The target was a bacterial protein containing a GIY-YIG domain, a fold commonly found in nucleases, and the binder was a 122-residue nanobody. All structures and changes in binding described here came from computation rather than experiment.

Target sequence: MYFVYVLLSLKDKKFYIGFTYNVEKRLEQHNNGESKSTRPRRPFELVYYEGFKYKGDAINQELFYKSSQGRRMLKSRLKTVIERDKSTRGAGVANRNRL

Starting nanobody: QVQLVESGGGLVQAGGSLRLSCAASGRTSYVLLMGWFRQAPGKERDIVAAILIASGRTYYADSVKGRFTISRDNAKNTVYLQMNSLKPEDTAVYYCNALELSDTELSTEDSWGQGTQVTVSS

Predicted starting complex, target first:
């Protein structure tokens, strides 16, 4: 099973989209600094993932999520994360206290 | 790790064309895909086009379909982005990307070039 996963950077409040065989171990690797491209953006929170039987379908979905259209769809799907994220950016105090 | 070197950016009039090149070197045998992203001021880095190394299948963002073409020269480990009918909204820094398998498990790592500026004037 191949996974497309979505991380939220707690530093820059932007998504990271990736592909892995093991989501839990991959999150740990990112937060340990084992991925060169994400090292300066740590720490990360896992906020979403999808499983695919075939690698090609997972890669196609990863590429879609790396587009503006795909990011809008993820934001629509992850409203709770977005509301909390606005609170941590200082965009709205009420969002921080809704949980 | 794979190293990526971009070239071909510049200033061009609207309706014009540019061709970007990205040469890959180093450990290229585990590269699953190569592609192009772009980042305009105040925007996130967006995928533009990608090509899967094994199949040659291509992906294009809707905003560039029919205007941009990604292609690959296997003998040189080089991908090209032919950009035709350029518009002012195509103005951005364009980054080459390679997605490669990690050594220790079935997961991926991104590698990025330095970026090349494309400016389209009206």
């Amino acid at each position: 099973m191949y996974f497309v996963y979505v991380l939220l950077s707690l530093k820059d409040k932007k998504f990271y989209i990736g592909f892995t065989y093991n989501v839990e171990k991959r999150l740990e690797q990112h937060n340990n600094g084992e991925s060169k491209s994400t090292r300066p953006r740590r720490p990360f929170e896992l906020v979403y993932y999808e499983g695919f039987k075939y690698k090609g379908d997972a890669i196609n979905q990863e590429l879609f999520y790396k587009s503006s259209q795909g990011r809008r769809m993820l934001k629509s799907r992850l409203k709770t994360v977005i509301e909390r994220d606005k609170s941590t950016r200082g965009a709205g105090v009420a969002n921080r206290n809704r949980l | 790790q794979v190293q990526l070197v971009e070239s071909g950016g510049g200033l061009v009039q609207a309706g014009g064309s540019l061709r970007l090149s990205c040469a890959a070197s180093g450990r290229t045998s585990y590269v699953l895909l190569m592609g192009w992203f772009r980042q305009a001021p105040g925007k996130e880095r967006d995928i533009v086009a990608a090509i899967l190394i094994a199949s040659g299948r291509t992906y294009y963002a809707d905003s560039v379909k029919g205007r941009f073409t990604i292609s690959r020269d296997n003998a040189k480990n080089t991908v090209y982005l032919q950009m035709n009918s350029l518009k002012p909204e195509d103005t951005a820094v364009y980054y080459c990307n390679a997605l490669e398998l990690s050594d220790t498990e079935l997961s991926t790592e991104d590698s990025w070039g330095q970026g090349t500026q494309v400016t389209v004037s009206s």

The site on the target included a strand bearing Phe19 and Thr20, the adjoining Tyr21, a helix bearing Lys25, Arg26 and Gln29, and a largely helical stretch from Lys55 to Arg71. Nanobody residues are numbered sequentially rather than by an antibody scheme. Each round was built on the best design so far, the incumbent.

## Round 1

E109Q removed the charge from a CDR3 glutamate that formed a salt bridge with target Arg26 and a hydrogen bond with Ser35. The interface was predicted to become neither stronger nor weaker, and the incumbent stayed. Gln109 had no stable contact, but the nanobody also bound in a different pose, obscuring the value of the salt bridge.

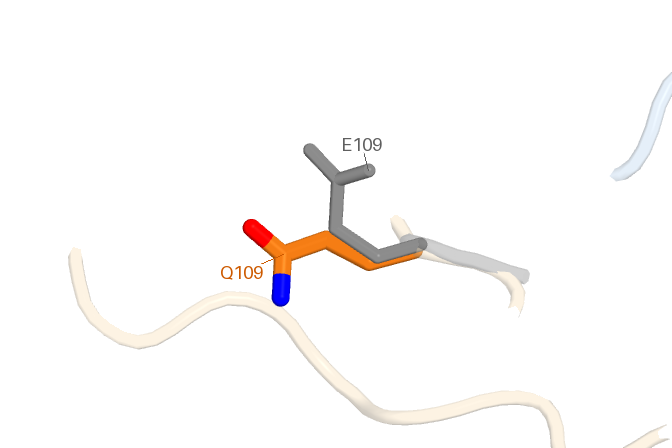
E109Q, with the old binder superposed on the new pose and the old side chain gray and the new orange; target residues, blue in these close-ups, were too distant to draw. Here and below, any dashes link polar atoms that lie close in one sampled model; only those that persist from model to model count as bonds in the text.

## Round 2

L99Q replaced a CDR3 leucine that only grazed target Glu62 and Lys66. It was predicted to make a far better binder, and the variant became the incumbent. Gln99 hydrogen-bonded to Glu62, suggesting that an amide suited these charged neighbours better than a hydrocarbon. Elsewhere, binder Leu52 gained packing on target Ile59, while binder Thr108 lost contact with target Phe19.

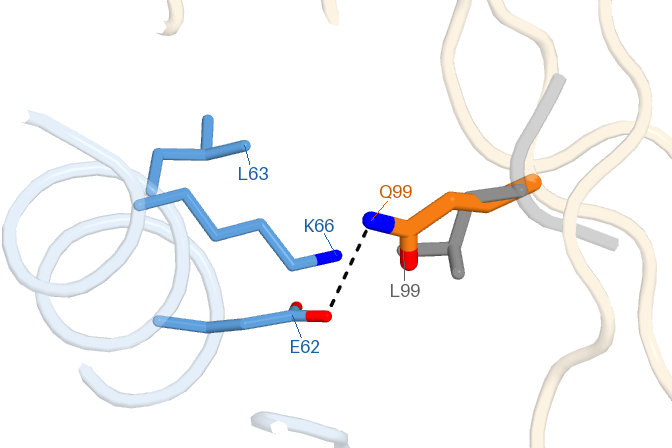
L99Q beside target Glu62, Leu63 and Lys66.

## Round 3

Y59F in CDR2 accompanied D103E and S107H in CDR3. Tyr59 had rested against target Asn60, Leu63 and Phe64, Asp103 had no lasting partner, and Ser107 had contacted target Thr20 and Arg26. Predicted affinity held steady, and none was kept. Phe59 retained the two hydrophobic partners, Glu103 remained unpaired, and His107 reproduced the serine's contacts, consistent with little net change.

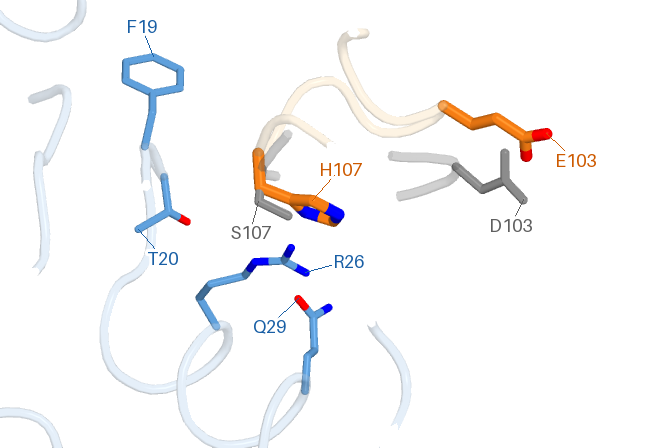
S107H and D103E, with target Phe19, Thr20, Arg26 and Gln29.

## Round 4

S107N alone replaced the serine that lay against target Thr20 and hydrogen-bonded to Arg26. It conferred no appreciable change in predicted binding and was not retained. Asparagine made the same contacts, so another neutral polar group apparently served equally well.

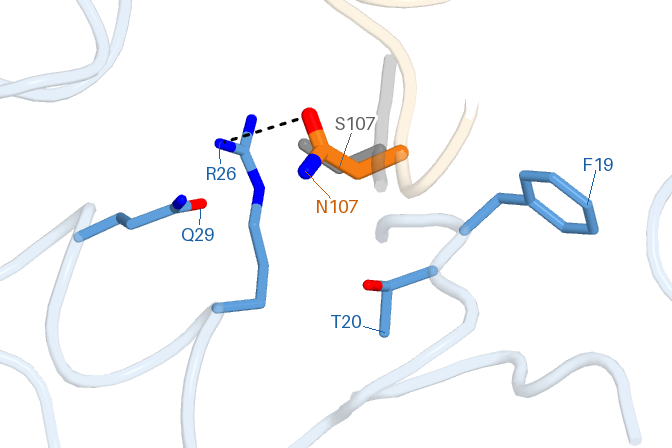
S107N near target Phe19, Thr20, Arg26 and Gln29.

## Round 5

M34R in CDR1 was combined with L52H and Y59F in CDR2. Met34 had no steady contact, Leu52 lay against target Ile59, and Tyr59 met target Asn60, Leu63 and Phe64. The modelled interface was about as strong as before, and the incumbent stood. Arg34 found no partner. His52 kept Ile59 and added a hydrogen bond to Asn60, while Phe59 lost Asn60, so small gains and losses may have cancelled.

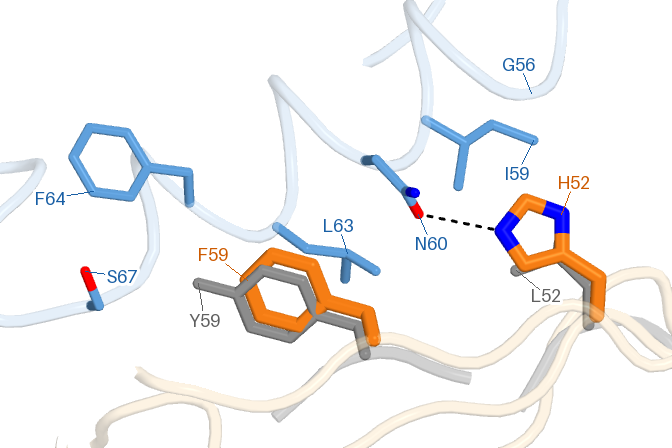
Y59F and L52H, with target Gly56, Ile59, Asn60, Leu63, Phe64 and Ser67.

## Round 6

L52H and D103E were joined by L106G in CDR3. Leu52 had touched target Ile59, and Asp103 nothing consistently. Leu106 had packed against target Tyr21 while its backbone hydrogen-bonded to Thr20 and Tyr21. The set was predicted to give a better binder, and all three replacements were carried forward.

His52 contacted target Gly56 and Ile59 and hydrogen-bonded to Asn60. Glu103 now formed a hydrogen bond with target Tyr21 and a salt bridge with Lys55, and Gly106 preserved both backbone bonds. Removing the leucine may have let the loop settle so that the glutamate reached its partners, although no replacement was tested alone.

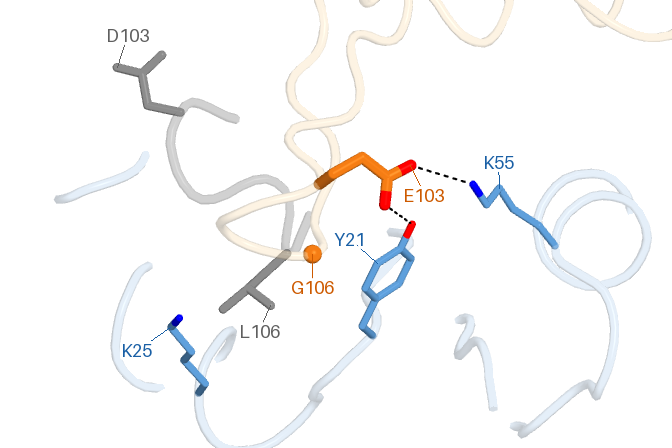
L106G and D103E, with target Tyr21, Lys25 and Lys55.

## Round 7

S107H altered a serine that now only rested against target Arg26. Computed affinity was essentially unchanged, and serine stayed. His107 added contact with target Thr20 and a hydrogen bond to Arg26, but binder His52 lost its bond to target Asn60, possibly offsetting the gain.

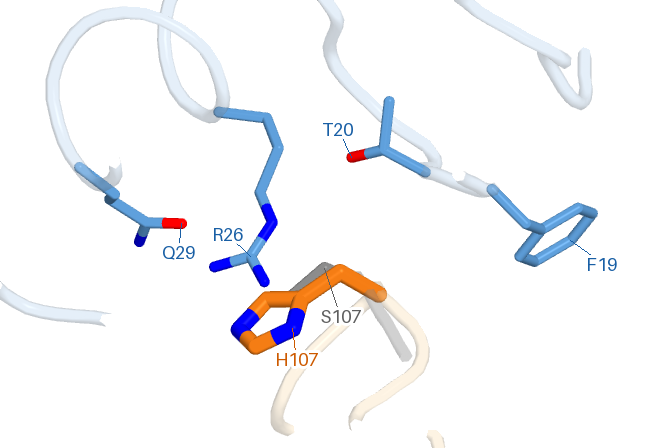
S107H among target Phe19, Thr20, Arg26 and Gln29.

## Round 8

S107D put a negative charge in place of the same serine beside target Arg26. It conferred greatly diminished predicted binding and was rejected. Asp107 formed a salt bridge with Arg26, yet binder Leu101 lost target Phe19 and Lys55, and binder Glu103 lost Tyr21. Because the similarly shaped asparagine had been tolerated earlier, charge was the likely cause. Arg26 already paired with binder Glu109, and another acid may have unsettled the loop.

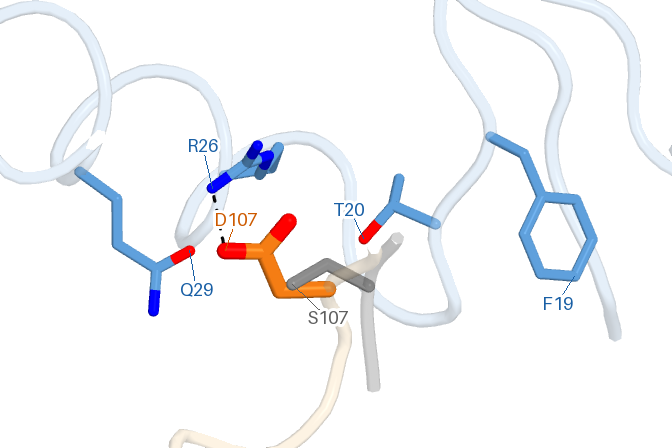
S107D, with target Phe19, Thr20, Arg26 and Gln29.

## Round 9

Q99P, S107L and E109N all fell in CDR3. Gln99 had bonded to target Glu62, Ser107 had touched Arg26, and Glu109 had engaged Arg26 and Ser35. The interface was predicted to become much weaker, and the set was discarded. Pro99 and Asn109 had no stable contacts, while Leu107 shifted to target Phe19, packing on it and pairing with its backbone. Lost polar anchors and a rearranged loop probably shared responsibility.

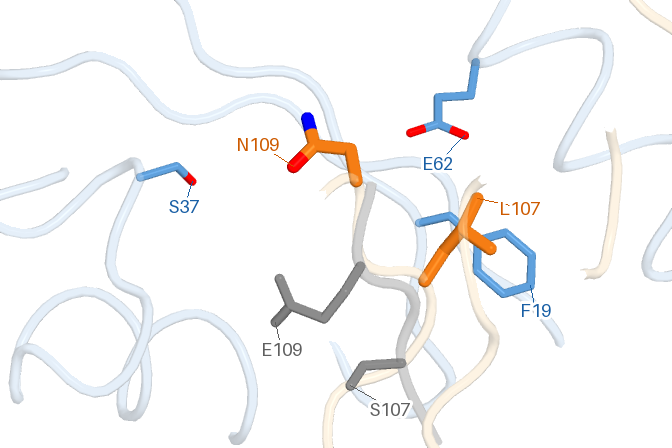
S107L and E109N, with the old binder superposed on the new pose and target Phe19, Ser37 and Glu62 drawn.

## Round 10

L33T, Y59F and E105D changed one residue in each CDR. Leu33 had packed against target Ile59 and Leu63, and Tyr59 against Leu63 and Phe64. Glu105 had formed a salt bridge with target Lys25 and a hydrogen bond with Gln29. The combination was expected to make a better binder and became the incumbent.

Phe59 added contact with target Asn60, and binder Glu109 regained packing on Ser35, but Thr33 and Asp105 only brushed the target. The contacts did not readily explain the gain, and Y59F had previously appeared only in neutral combinations.

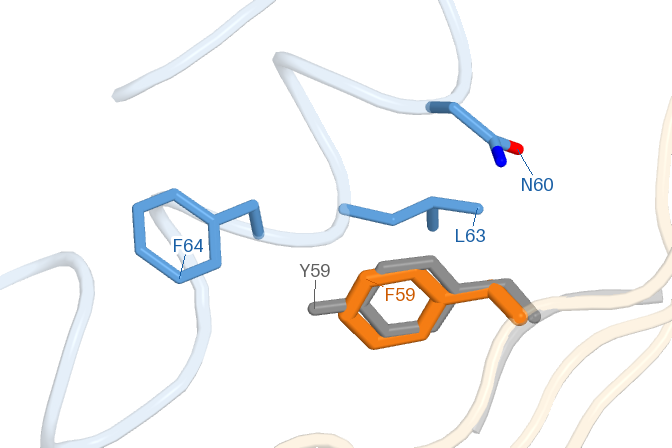
Y59F against target Asn60, Leu63 and Phe64.

## Round 11

S107H was applied to the new incumbent, whose serine still lay against target Arg26. Predicted affinity stayed level, and the replacement was not adopted. His107 again reached Thr20 and bonded to Arg26, while binder Thr108 lost its backbone bond to Arg26 and binder Glu109 lost Ser35. Histidine seemed to trade contacts with its neighbours.

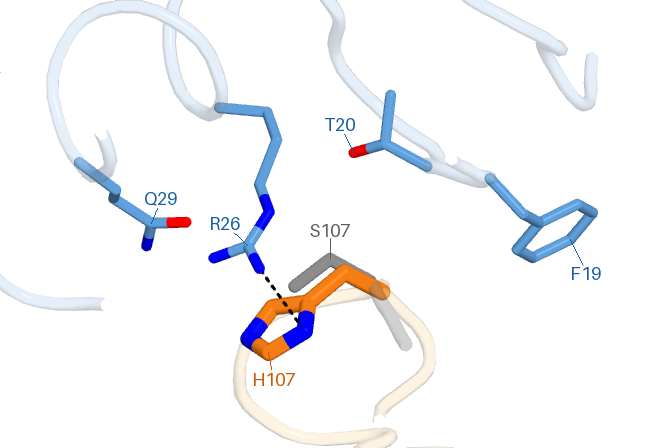
S107H beside target Phe19, Thr20, Arg26 and Gln29.

## Round 12

F59I, T104S and G106K were introduced together. Phe59 had covered target Asn60, Leu63 and Phe64, Thr104 had no steady partner, and Gly106 had made backbone bonds to target Thr20 and Tyr21. They conferred much poorer modelled binding, and the incumbent remained. Ile59 reached only Leu63, and Ser104 stayed unengaged. Lys106 kept both bonds and packed against Tyr21, but binder Glu103 lost its bond to that tyrosine. Reduced aromatic coverage and crowding at Tyr21 were both plausible causes.

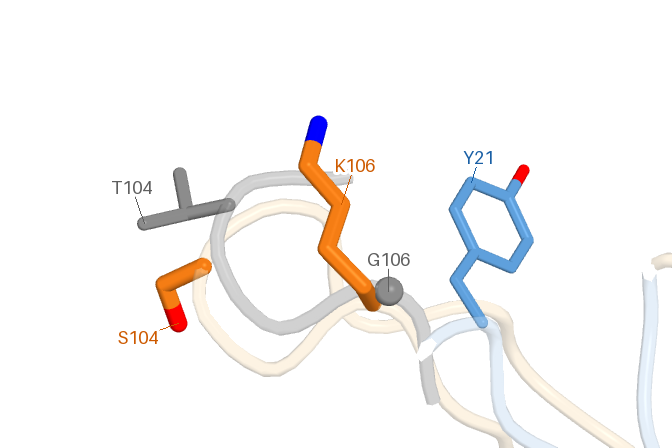
G106K and T104S near target Tyr21.

## Round 13

Q99V, G106F and D110E replaced the CDR3 residues that bonded to target Glu62, to Thr20 and Tyr21, and to Lys66, respectively. The predicted interface became far weaker, and none was kept. Glu110 preserved the salt bridge with Lys66, but Val99 lost Glu62, and Phe106 packed against Tyr21 without the backbone bond to it. Added hydrophobic contact apparently could not replace those hydrogen bonds.

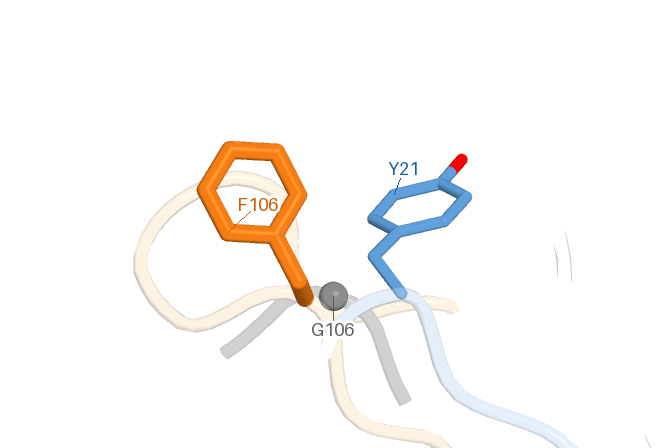
G106F beside target Tyr21.

## Round 14

T33S and T104V accompanied G106F. Thr33 had skimmed target Ile59, Thr104 had no regular contact, and Gly106 had bonded to target Thr20 and Tyr21. The result was predicted to be a much poorer binder and was set aside. Ser33 and Val104 made no stable contacts, and Phe106 lay against Tyr21 with both backbone bonds gone. Since the other two positions had touched so little, phenylalanine was the likeliest cause, though it was not isolated.

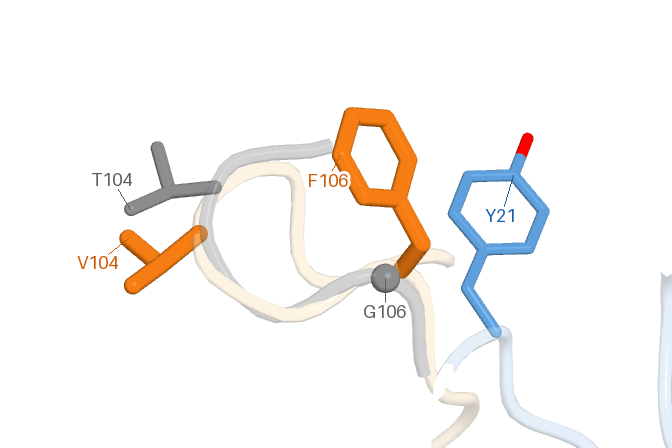
G106F and T104V, with target Tyr21.

## Round 15

H52N was combined with E103F and, also in CDR3, T108E. His52 had engaged target Gly56, Ile59 and Asn60, and Glu103 had bonded to Tyr21. Thr108 had packed on target Phe19 and made backbone bonds to Phe19 and Arg26. Computed affinity fell sharply, and the incumbent was retained. Asn52 scarcely reached Ile59, and Phe103 had no partner. Glu108 lost the backbone pairing with Phe19 and sat near target Glu62, probably adding charge repulsion to the loss of hydrogen bonds.

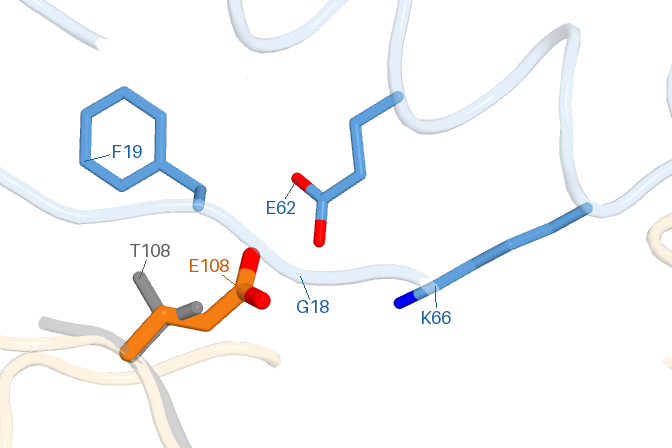
T108E among target Gly18, Phe19, Glu62 and Lys66.

## Round 16

H52N and R57Y in CDR2 were combined with G106E. His52 had contacted target Gly56, Ile59 and Asn60, while Arg57 had paired with target Asp57 and touched Asn60. Gly106 had bonded to target Thr20 and Tyr21. The set conferred far weaker predicted binding and was not kept. Asn52 made only glancing contacts, and Tyr57 kept Asn60 but lost the salt bridge. Glu106 gained a salt bridge with target Lys25, but both it and Glu103 lost their bonds to Tyr21. The new ion pair was probably outweighed by these losses.

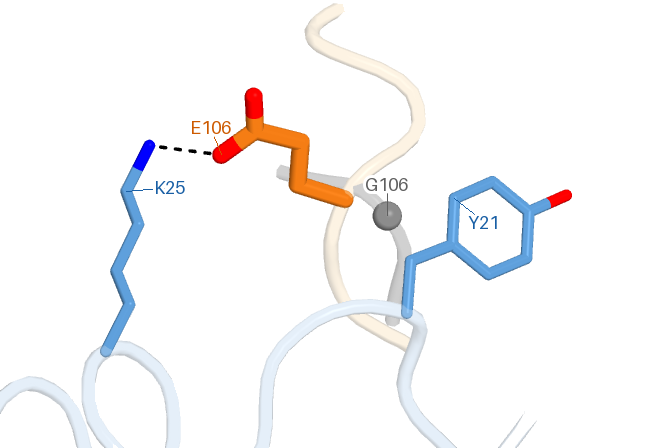
G106E, with target Tyr21 and Lys25.

## Final design and target preferences

The best design was that of round 10, carrying L33T, L52H, Y59F, L99Q, D103E, E105D and L106G. It was predicted to bind far better than the starting nanobody, with a confidently modelled interface.

Final nanobody: QVQLVESGGGLVQAGGSLRLSCAASGRTSYVLTMGWFRQAPGKERDIVAAIHIASGRTFYADSVKGRFTISRDNAKNTVYLQMNSLKPEDTAVYYCNAQELSETDGSTEDSWGQGTQVTVSS

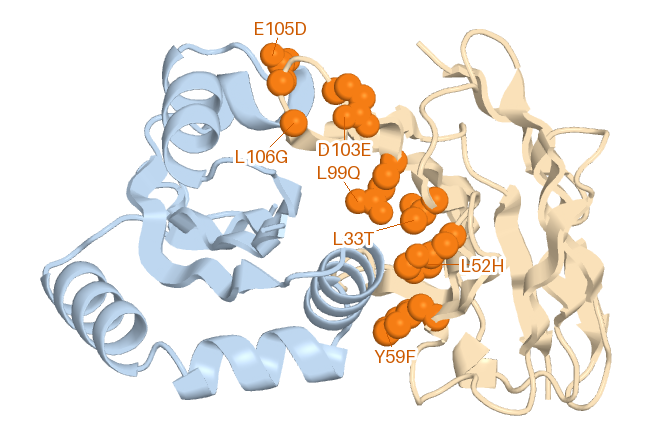
The final complex, with the target pale blue, the binder pale orange and the side chains differing from the start as orange spheres.

Along the target's Lys55 to Arg71 stretch, the predictions favored a neutral hydrogen-bonding side chain at binder position 99, facing Glu62. Glutamine there was the only gain traced to a single replacement. The favored design also placed histidine at 52 against target Ile59 and Asn60, an aromatic ring at 59 over Leu63 and Phe64, and arginine at 57 opposite target Asp57. Framework residues, never varied, completed this side: Phe37 and Ile47 packed around target Lys66, which also paired with CDR3 Asp110, while Glu44 and Asp46 paired with Arg71.

Around target Phe19 to Tyr21, the predictions favored backbone hydrogen bonding through binder Gly106 and Thr108, supported by Glu103 bonding to Tyr21. Position 107 accepted serine, asparagine or histidine, and Glu109 paired with target Arg26, although its necessity was not established. The predictions argued against aspartate at 107 and, on evidence from combined replacements only, against large side chains at 106, nonpolar residues at 99 or 103, asparagine at 52, isoleucine at 59 and an acid at 108. Preserving the CDR3 hydrogen bonds appeared to matter more than adding salt bridges.